Substitutions in a nanobody against a RelE/ParE family toxin

The target was a bacterial type II toxin-antitoxin system RelE/ParE family toxin.

Target sequence: MKFIETKHLLGQIHSLNERFPKIDHDWQDFEETFSVQLGISLGEGVYKFRCKNSSIPTGKSGGFRIIVKVFENKVLPLMIYSKTDISNVSKVQIITALKKVLEEL

Starting nanobody, numbered sequentially along the chain: QVQLQESGGGLVQAGGSLRLSCAASGQTSSIIVMGWFRQAPGKEREFVALIFIDDGSTYYADSVQGRFTISRDNAETTVYLQMNSLKPEDTAVYYCAAYGLSSESGLTLDVYWGQGTQVTVSS

This is the structural model for those sequences.
């Protein structure tokens, strides 16, 4: 599966880097180990994933979450966030993320 | 390059309906998303509706949900916006947008815009 690069996602990674300096490595590892079967379906080709947060000392509770839209053999990343910043993602937040991804091209 | 041609705009009374069309031509095989945006006088351009070409999934702004329907013609790269129960606040220039995978890498998106079609809803 190939990942589509967007300014919106790169901006989110850059913002999180201020608190989580190893996020670029964690993102690259997520891309390299990506499998749709590891995600939770949110419907309409949208999936949620856990991503390791190497910048925190312990536990998966502070890990990253990644929301993607999958179509054909491509992956469009919509969001990356820390679980401590957002506990649950709503359909409205997913639609808002998609709009921002497409508007910020 | 992709070219987009909108049609179907016009003047309609509140409560009425219009159907917009957007035909894409050129390098259309790279297009993965098409949609509609609108811009009212003195306002920023805002999202209306999107459709993913491969699976037909659709997304709508809250302000149009349940009133507008985006659809496509599978035989051609043409999308439609059926606008029902129109309100004066729907008055805007409606722009078609297409998002295509870049020909160089296939890993970034290019956006293409139509020139817009005016929709005016009178009370």
């Amino acid at each position: 599966m190939k990942f589509i690069e967007t300014k919106h996602l790169l901006g989110q990674i850059h913002s999180l880097n201020e608190r989580f300096p190893k996020i670029d490595h964690d993102w690259q590892d997520f891309e390299e180990t990506f499998s749709v079967q590891l995600g939770i379906s949110l419907g309409e080709g949208v999936y949620k994933f856990r991503c390791k947060n190497s910048s925190i000392p312990t536990g998966k509770s502070g890990g990253f979450r990644i929301i993607v839209k999958v179509f054909e053999n491509k992956v469009l990343p919509l969001m990356i966030y820390s679980k401590t910043d957002i506990s649950n993602v709503s359909k409205v937040q997913i639609i808002t993320a998609l709009k921002k991804v497409l508007e910020e091209l | 390059q992709v070219q987009l041609q909108e049609s179907g705009g016009g003047l309609v009374q509140a409560g009425g309906s219009l159907r917009l069309s957007c035909a894409a031509s050129g390098q259309t095989s790279s297009i993965i998303v098409m949609g509609w945006f609108r811009q009212a006088p003195g306002k920023e351009r805002e999202f209306v509706a999107l459709i993913f070409i491969d699976d037909g999934s659709t997304y709508y702004a809250d302000s149009v949900q349940g009133r507008f329907t985006i659809s496509r013609d599978n035989a051609e790269t043409t999308v439609y916006l059926q606008m029902n129960s129109l309100k004066p606040e729907d008055t805007a220039v409606y722009y078609c947008a297409a998002y295509g995978l870049s020909s160089e890498s296939g890993l970034t998106l290019d956006v293409y815009w139509g020139q817009g079609t005016q929709v005016t809803v009178s009370s």

All structures and binding effects here were computed, and none has been tested experimentally.

The first mutant combined Asp54 to Ala and Thr58 to Ala in CDR2, and its predicted affinity improved on the starting design. Asp54 had packed against the target's Phe71 and Glu72 and hydrogen bonded to the Glu72 backbone, but it also put a negative charge beside that glutamate. Ala54 kept only the Glu72 packing, and binder Leu50 lost touch with target Leu102. Position 58 just grazed target Glu44 either way. Relief of charge repulsion is a plausible explanation, although neither substitution was tested alone. Both were carried forward in the running best.

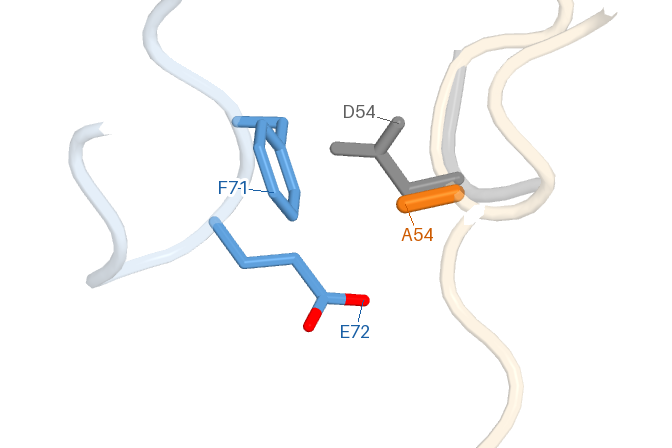
Asp54 to Ala beside target Phe71 and Glu72, with the old side chain gray, the new one orange and target residues blue. These views use one predicted model apiece and draw its polar contacts as dashes; the text goes by what most predictions agree on, which may be fewer bonds.

Leu101 to Phe, in CDR3, sent predicted affinity down. Both side chains packed on the target's Ile4 and Lys74. Elsewhere, binder Leu50 regained target Leu102 and binder Tyr99 hydrogen bonded to that residue's backbone, so the contacts don't explain the decline. A rigid ring may simply have fitted less well than leucine.

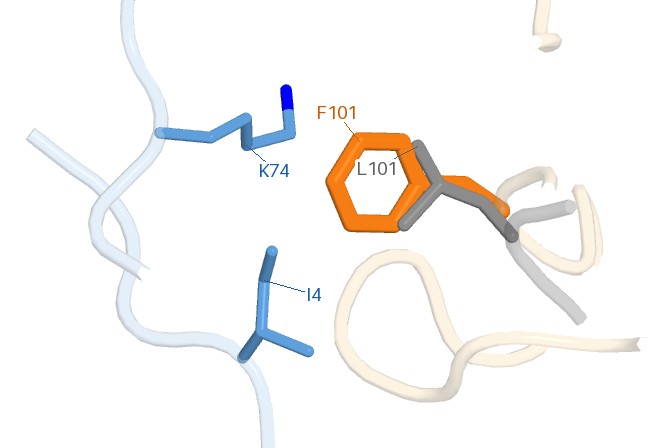
Leu101 to Phe, with target Ile4 and Lys74.

Once Leu101 was changed to Tyr, the modeled interaction was severely weakened. Tyrosine still reached target Ile4 and Lys74, but binder Leu107 lost its packing on target Lys2. Taken with the phenylalanine result, this suggested that the site handles aromatic bulk poorly and the extra hydroxyl worse still. Leucine stayed.

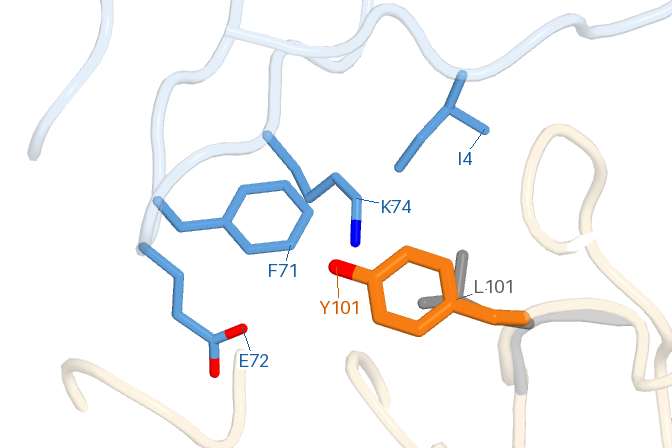
Leu101 to Tyr, with target Ile4, Phe71, Glu72 and Lys74.

With Tyr99 to Phe and Leu107 to Pro, both in CDR3, the binder was predicted to rank alongside the running best. Phe99 covered the target's Leu102 and Leu105 as tyrosine had. Pro107 packed on target Ile4 in place of Lys2 and kept the backbone-to-backbone hydrogen bond with target Glu5. With the main contacts preserved, there was apparently little to gain or lose, and neither substitution was kept.

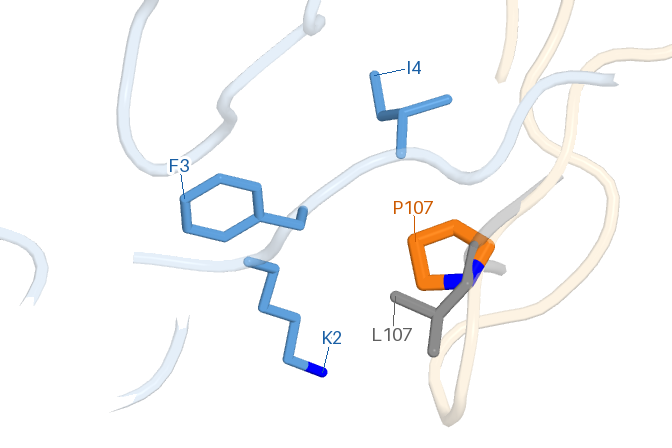
Leu107 to Pro, with target Lys2, Phe3 and Ile4.

For Ser57 to Gly in CDR2 plus Tyr99 to His, the prediction was a decline from the running best. Ser57 had hydrogen bonded to target Lys69, whereas glycine made no steady contact. His99 still packed on target Leu102 and Leu105 and added a hydrogen bond to the Leu102 backbone, while binder Val111 picked up Leu105. The cost could have come from the missing serine hydroxyl or from putting a smaller, more polar ring on the leucines.

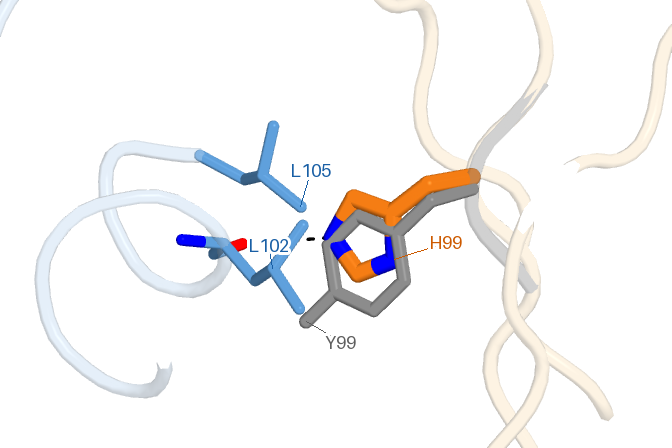
Tyr99 to His, with target Leu102 and Leu105.

Ile32 to Leu, in CDR1, lowered the computed affinity. Both isomers packed on target Phe71, so the contacts offer no clear reason. Isoleucine branches closer to the backbone, and that shape may have suited the ring or the loop better.

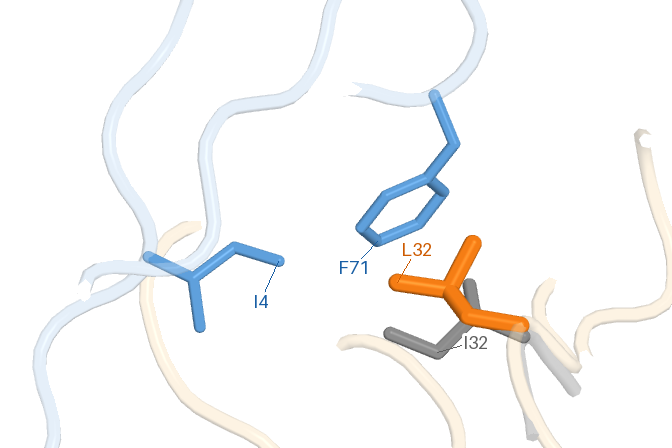
Ile32 to Leu, with target Ile4 and Phe71.

Changing the neighboring Val33 to Ile strengthened the predicted interaction. Valine had only brushed Leu102 on the target's C-terminal helix, while isoleucine, one carbon larger, packed against it. The extra carbon probably filled a small hydrophobic gap, enough to outweigh the loss of packing between binder framework residue Phe37 and target Glu103. Ile33 joined the running best.

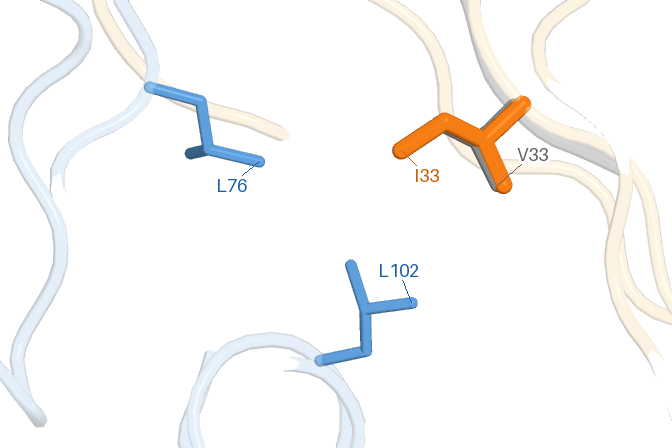
Val33 to Ile, with target Leu76 and Leu102.

With Ile33 to Leu and Leu101 to Thr, the binder was expected to rank below the running best. Leu33 still packed on target Leu102, but Thr101 held only target Lys74 and let go of Ile4. A short polar side chain is likely a poor partner for that isoleucine, though the altered branching at position 33 may also have contributed. Both were dropped.

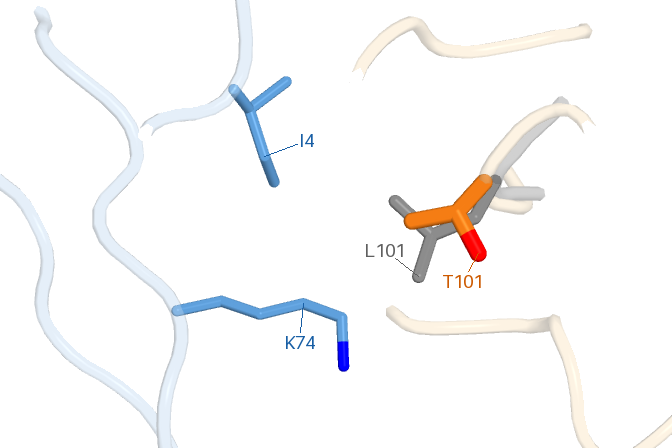
Leu101 to Thr, with target Ile4 and Lys74.

Phe52 to Tyr with Ser57 to Asp, both in CDR2, produced a steep predicted decline. Phe52 had nestled among the target's Lys69, Phe71, Leu76 and Leu98, and Ser57 had packed on target Glu44 while hydrogen bonding to Lys69. The mutant could not be placed on the target reliably, so its new contacts are unknown. A hydroxyl in a largely hydrophobic pocket could be costly, as could a carboxylate beside Glu44, but the two effects couldn't be separated.

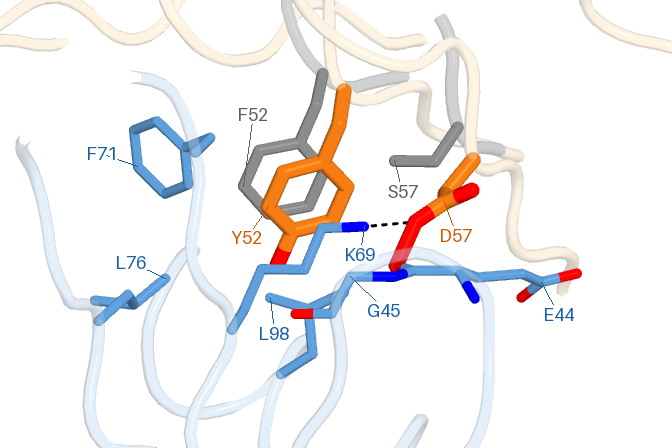
Phe52 to Tyr and Ser57 to Asp, with target Glu44, Gly45, Lys69, Phe71, Leu76 and Leu98.

Ala54 to Val together with Tyr99 to Arg left predicted affinity flat. Val54 packed on target Phe71 instead of Glu72. Arg99 gave up target Leu105, packed on target Val101 and Leu102, and hydrogen bonded to the backbone of target Val101 and Glu104. Binder Phe37 gained target Leu102 and Glu103, and binder Leu50 also gained Leu102, while binder Phe52 lost Phe71 and binder Leu109 lost Leu105. The gains and losses seem to have canceled, and the running best stood.

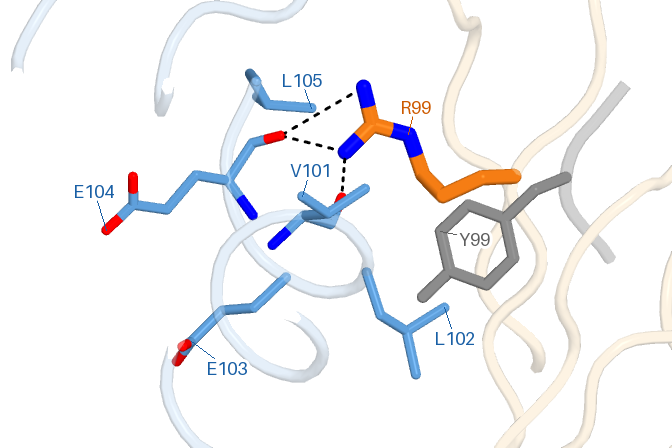
Tyr99 to Arg, with target Val101, Leu102, Glu103, Glu104 and Leu105.

Once Leu101 to Val and Gly106 to Arg were made in CDR3, the modeled interaction grew stronger. Valine retained the packing on target Ile4 and Lys74. Gly106 had made no steady contact, whereas Arg106 formed a salt bridge with target Glu5, whose backbone was already bonded to binder Leu107. The new charge pair was an appealing explanation, but this mutant alone couldn't assign the credit. Both substitutions went into the running best.

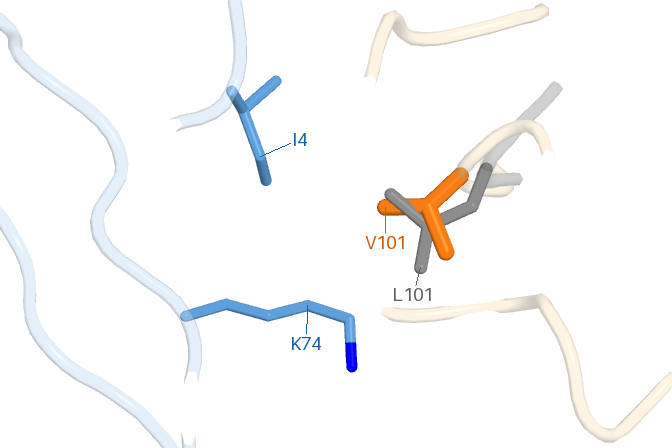
Leu101 to Val, with target Ile4 and Lys74.

With Tyr99 to Phe and Asp110 to Glu, the binder was predicted to sit level with the running best. Phenylalanine again matched tyrosine's packing on target Leu102 and Leu105. Neither acid at CDR3 position 110 engaged the target steadily, so the longer side chain presumably had nothing to act on. The pair was not kept.

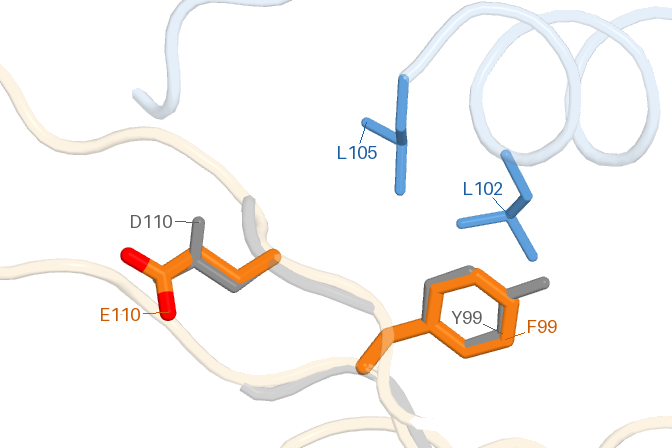
Tyr99 to Phe and Asp110 to Glu, with target Leu102 and Leu105.

Tyr99 to Phe paired with binder Ser105 to Pro showed no real departure from the running best in predicted affinity. The ring at position 99 stayed on the same target leucines, and neither serine nor proline made lasting contact. Proline can stiffen a loop, but no benefit was apparent in this part of CDR3, and the mutant was set aside.

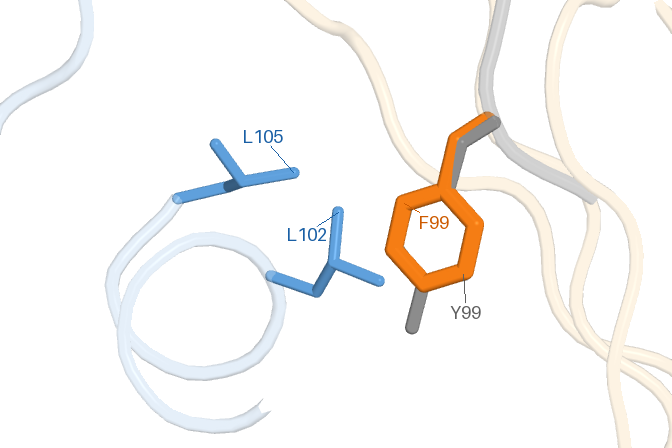
Tyr99 to Phe, with target Leu102 and Leu105.

Ile32 to Leu combined with Ser57 to Met brought the computed affinity down. Leu32 packed on target Lys74 as well as Phe71, while binder Val101 lost Lys74. Met57 kept the packing on target Glu44 but not the hydrogen bond to Lys69. Since Leu32 had already been unfavorable by itself, the decline couldn't be pinned on methionine.

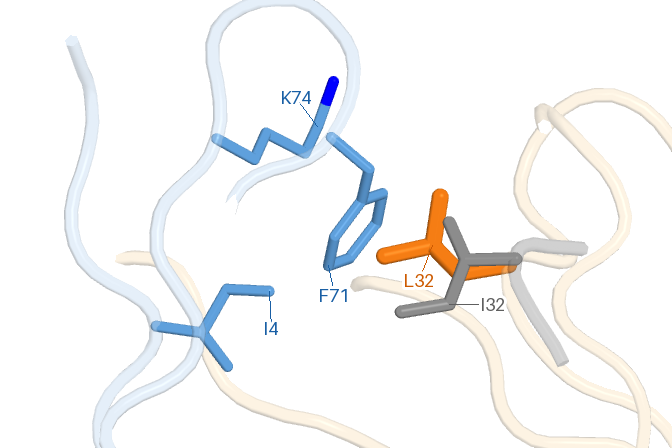
Ile32 to Leu, with target Ile4, Phe71 and Lys74.

After Tyr99 to Phe and binder Ser102 to Arg, the predicted interaction was about as strong as in the running best. Phe99 packed as before, and binder Tyr59 gained a hydrogen bond to the backbone of target Glu44. Like the serine it replaced in CDR3, Arg102 found no steady partner, which suggested that added positive charge does little without an acid to pair with. Neither substitution was carried forward.

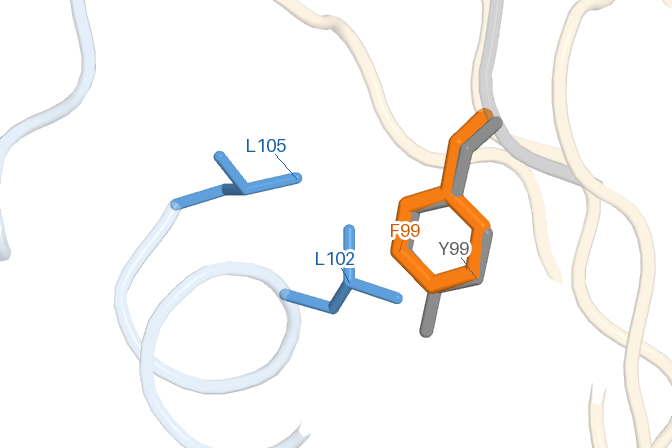
Tyr99 to Phe, with target Leu102 and Leu105.

With Tyr99 to Phe and Val101 to Leu, the binder was expected to rank alongside the running best, which stayed in place. Phe99 retained target Leu102 and Leu105, and the restored leucine packed on target Ile4 and Lys74 just as valine had. Because every mutant containing Phe99 had come out level, valine and leucine looked interchangeable here. That pointed, indirectly, to Arg106 as the source of the earlier gain.

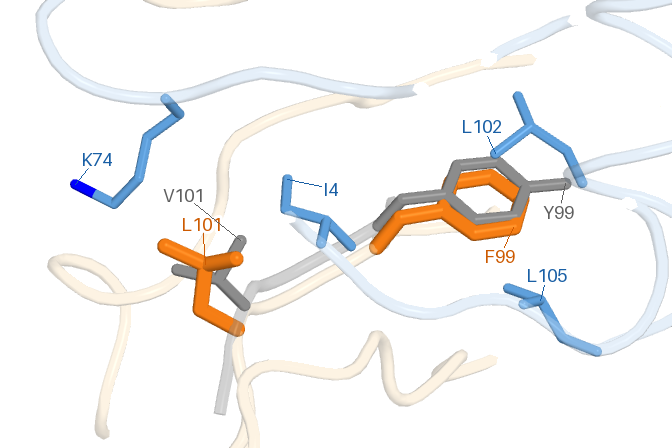
Tyr99 to Phe and Val101 to Leu, with target Ile4, Lys74, Leu102 and Leu105.

The best design overall carried Val33 to Ile, Asp54 to Ala, Thr58 to Ala, Leu101 to Val and Gly106 to Arg. It had a confidently modeled interface and was predicted to bind far better than the starting nanobody.

Final sequence: QVQLQESGGGLVQAGGSLRLSCAASGQTSSIIIMGWFRQAPGKEREFVALIFIADGSAYYADSVQGRFTISRDNAETTVYLQMNSLKPEDTAVYYCAAYGVSSESRLTLDVYWGQGTQVTVSS

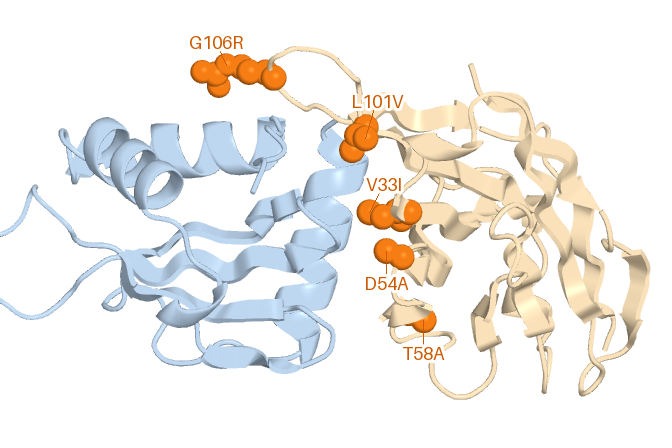
The whole final complex, with the target pale blue, the binder pale orange and side chains that differ from the start shown as orange spheres.

For this target, the predictions favor closely fitted hydrophobic side chains with a few polar partners around them. On the target's helix, binder Ile33 covered Leu102, Leu50 and Tyr59 met Leu98, and framework Phe47 met Lys99. Either Tyr or Phe at binder position 99 suited target Leu102 and Leu105. Binder Phe52 filled the pocket around target Phe71, Leu76 and Leu98, with isoleucine preferred over leucine at binder position 32. Target Ile4 was best served by aliphatic residues, namely Val or Leu at binder position 101, supported by Leu107 and Leu109.

Among the polar contacts, the predictions favor keeping binder Asp55 in its salt bridge with target Lys69, Ser57 hydrogen bonded to that lysine, and Arg106 paired with target Glu5 beside the backbone bond from position 107. A small neutral residue at binder position 54 appeared to suit target Glu72 better than an acid. The clearest thing to avoid is an aromatic ring at binder position 101. Thr101, Tyr52 and replacements for Ser57 also deserve caution, although they appeared only alongside other substitutions. The changes tried at binder positions 102, 105 and 110 made no steady contact with the target and brought no predicted gain.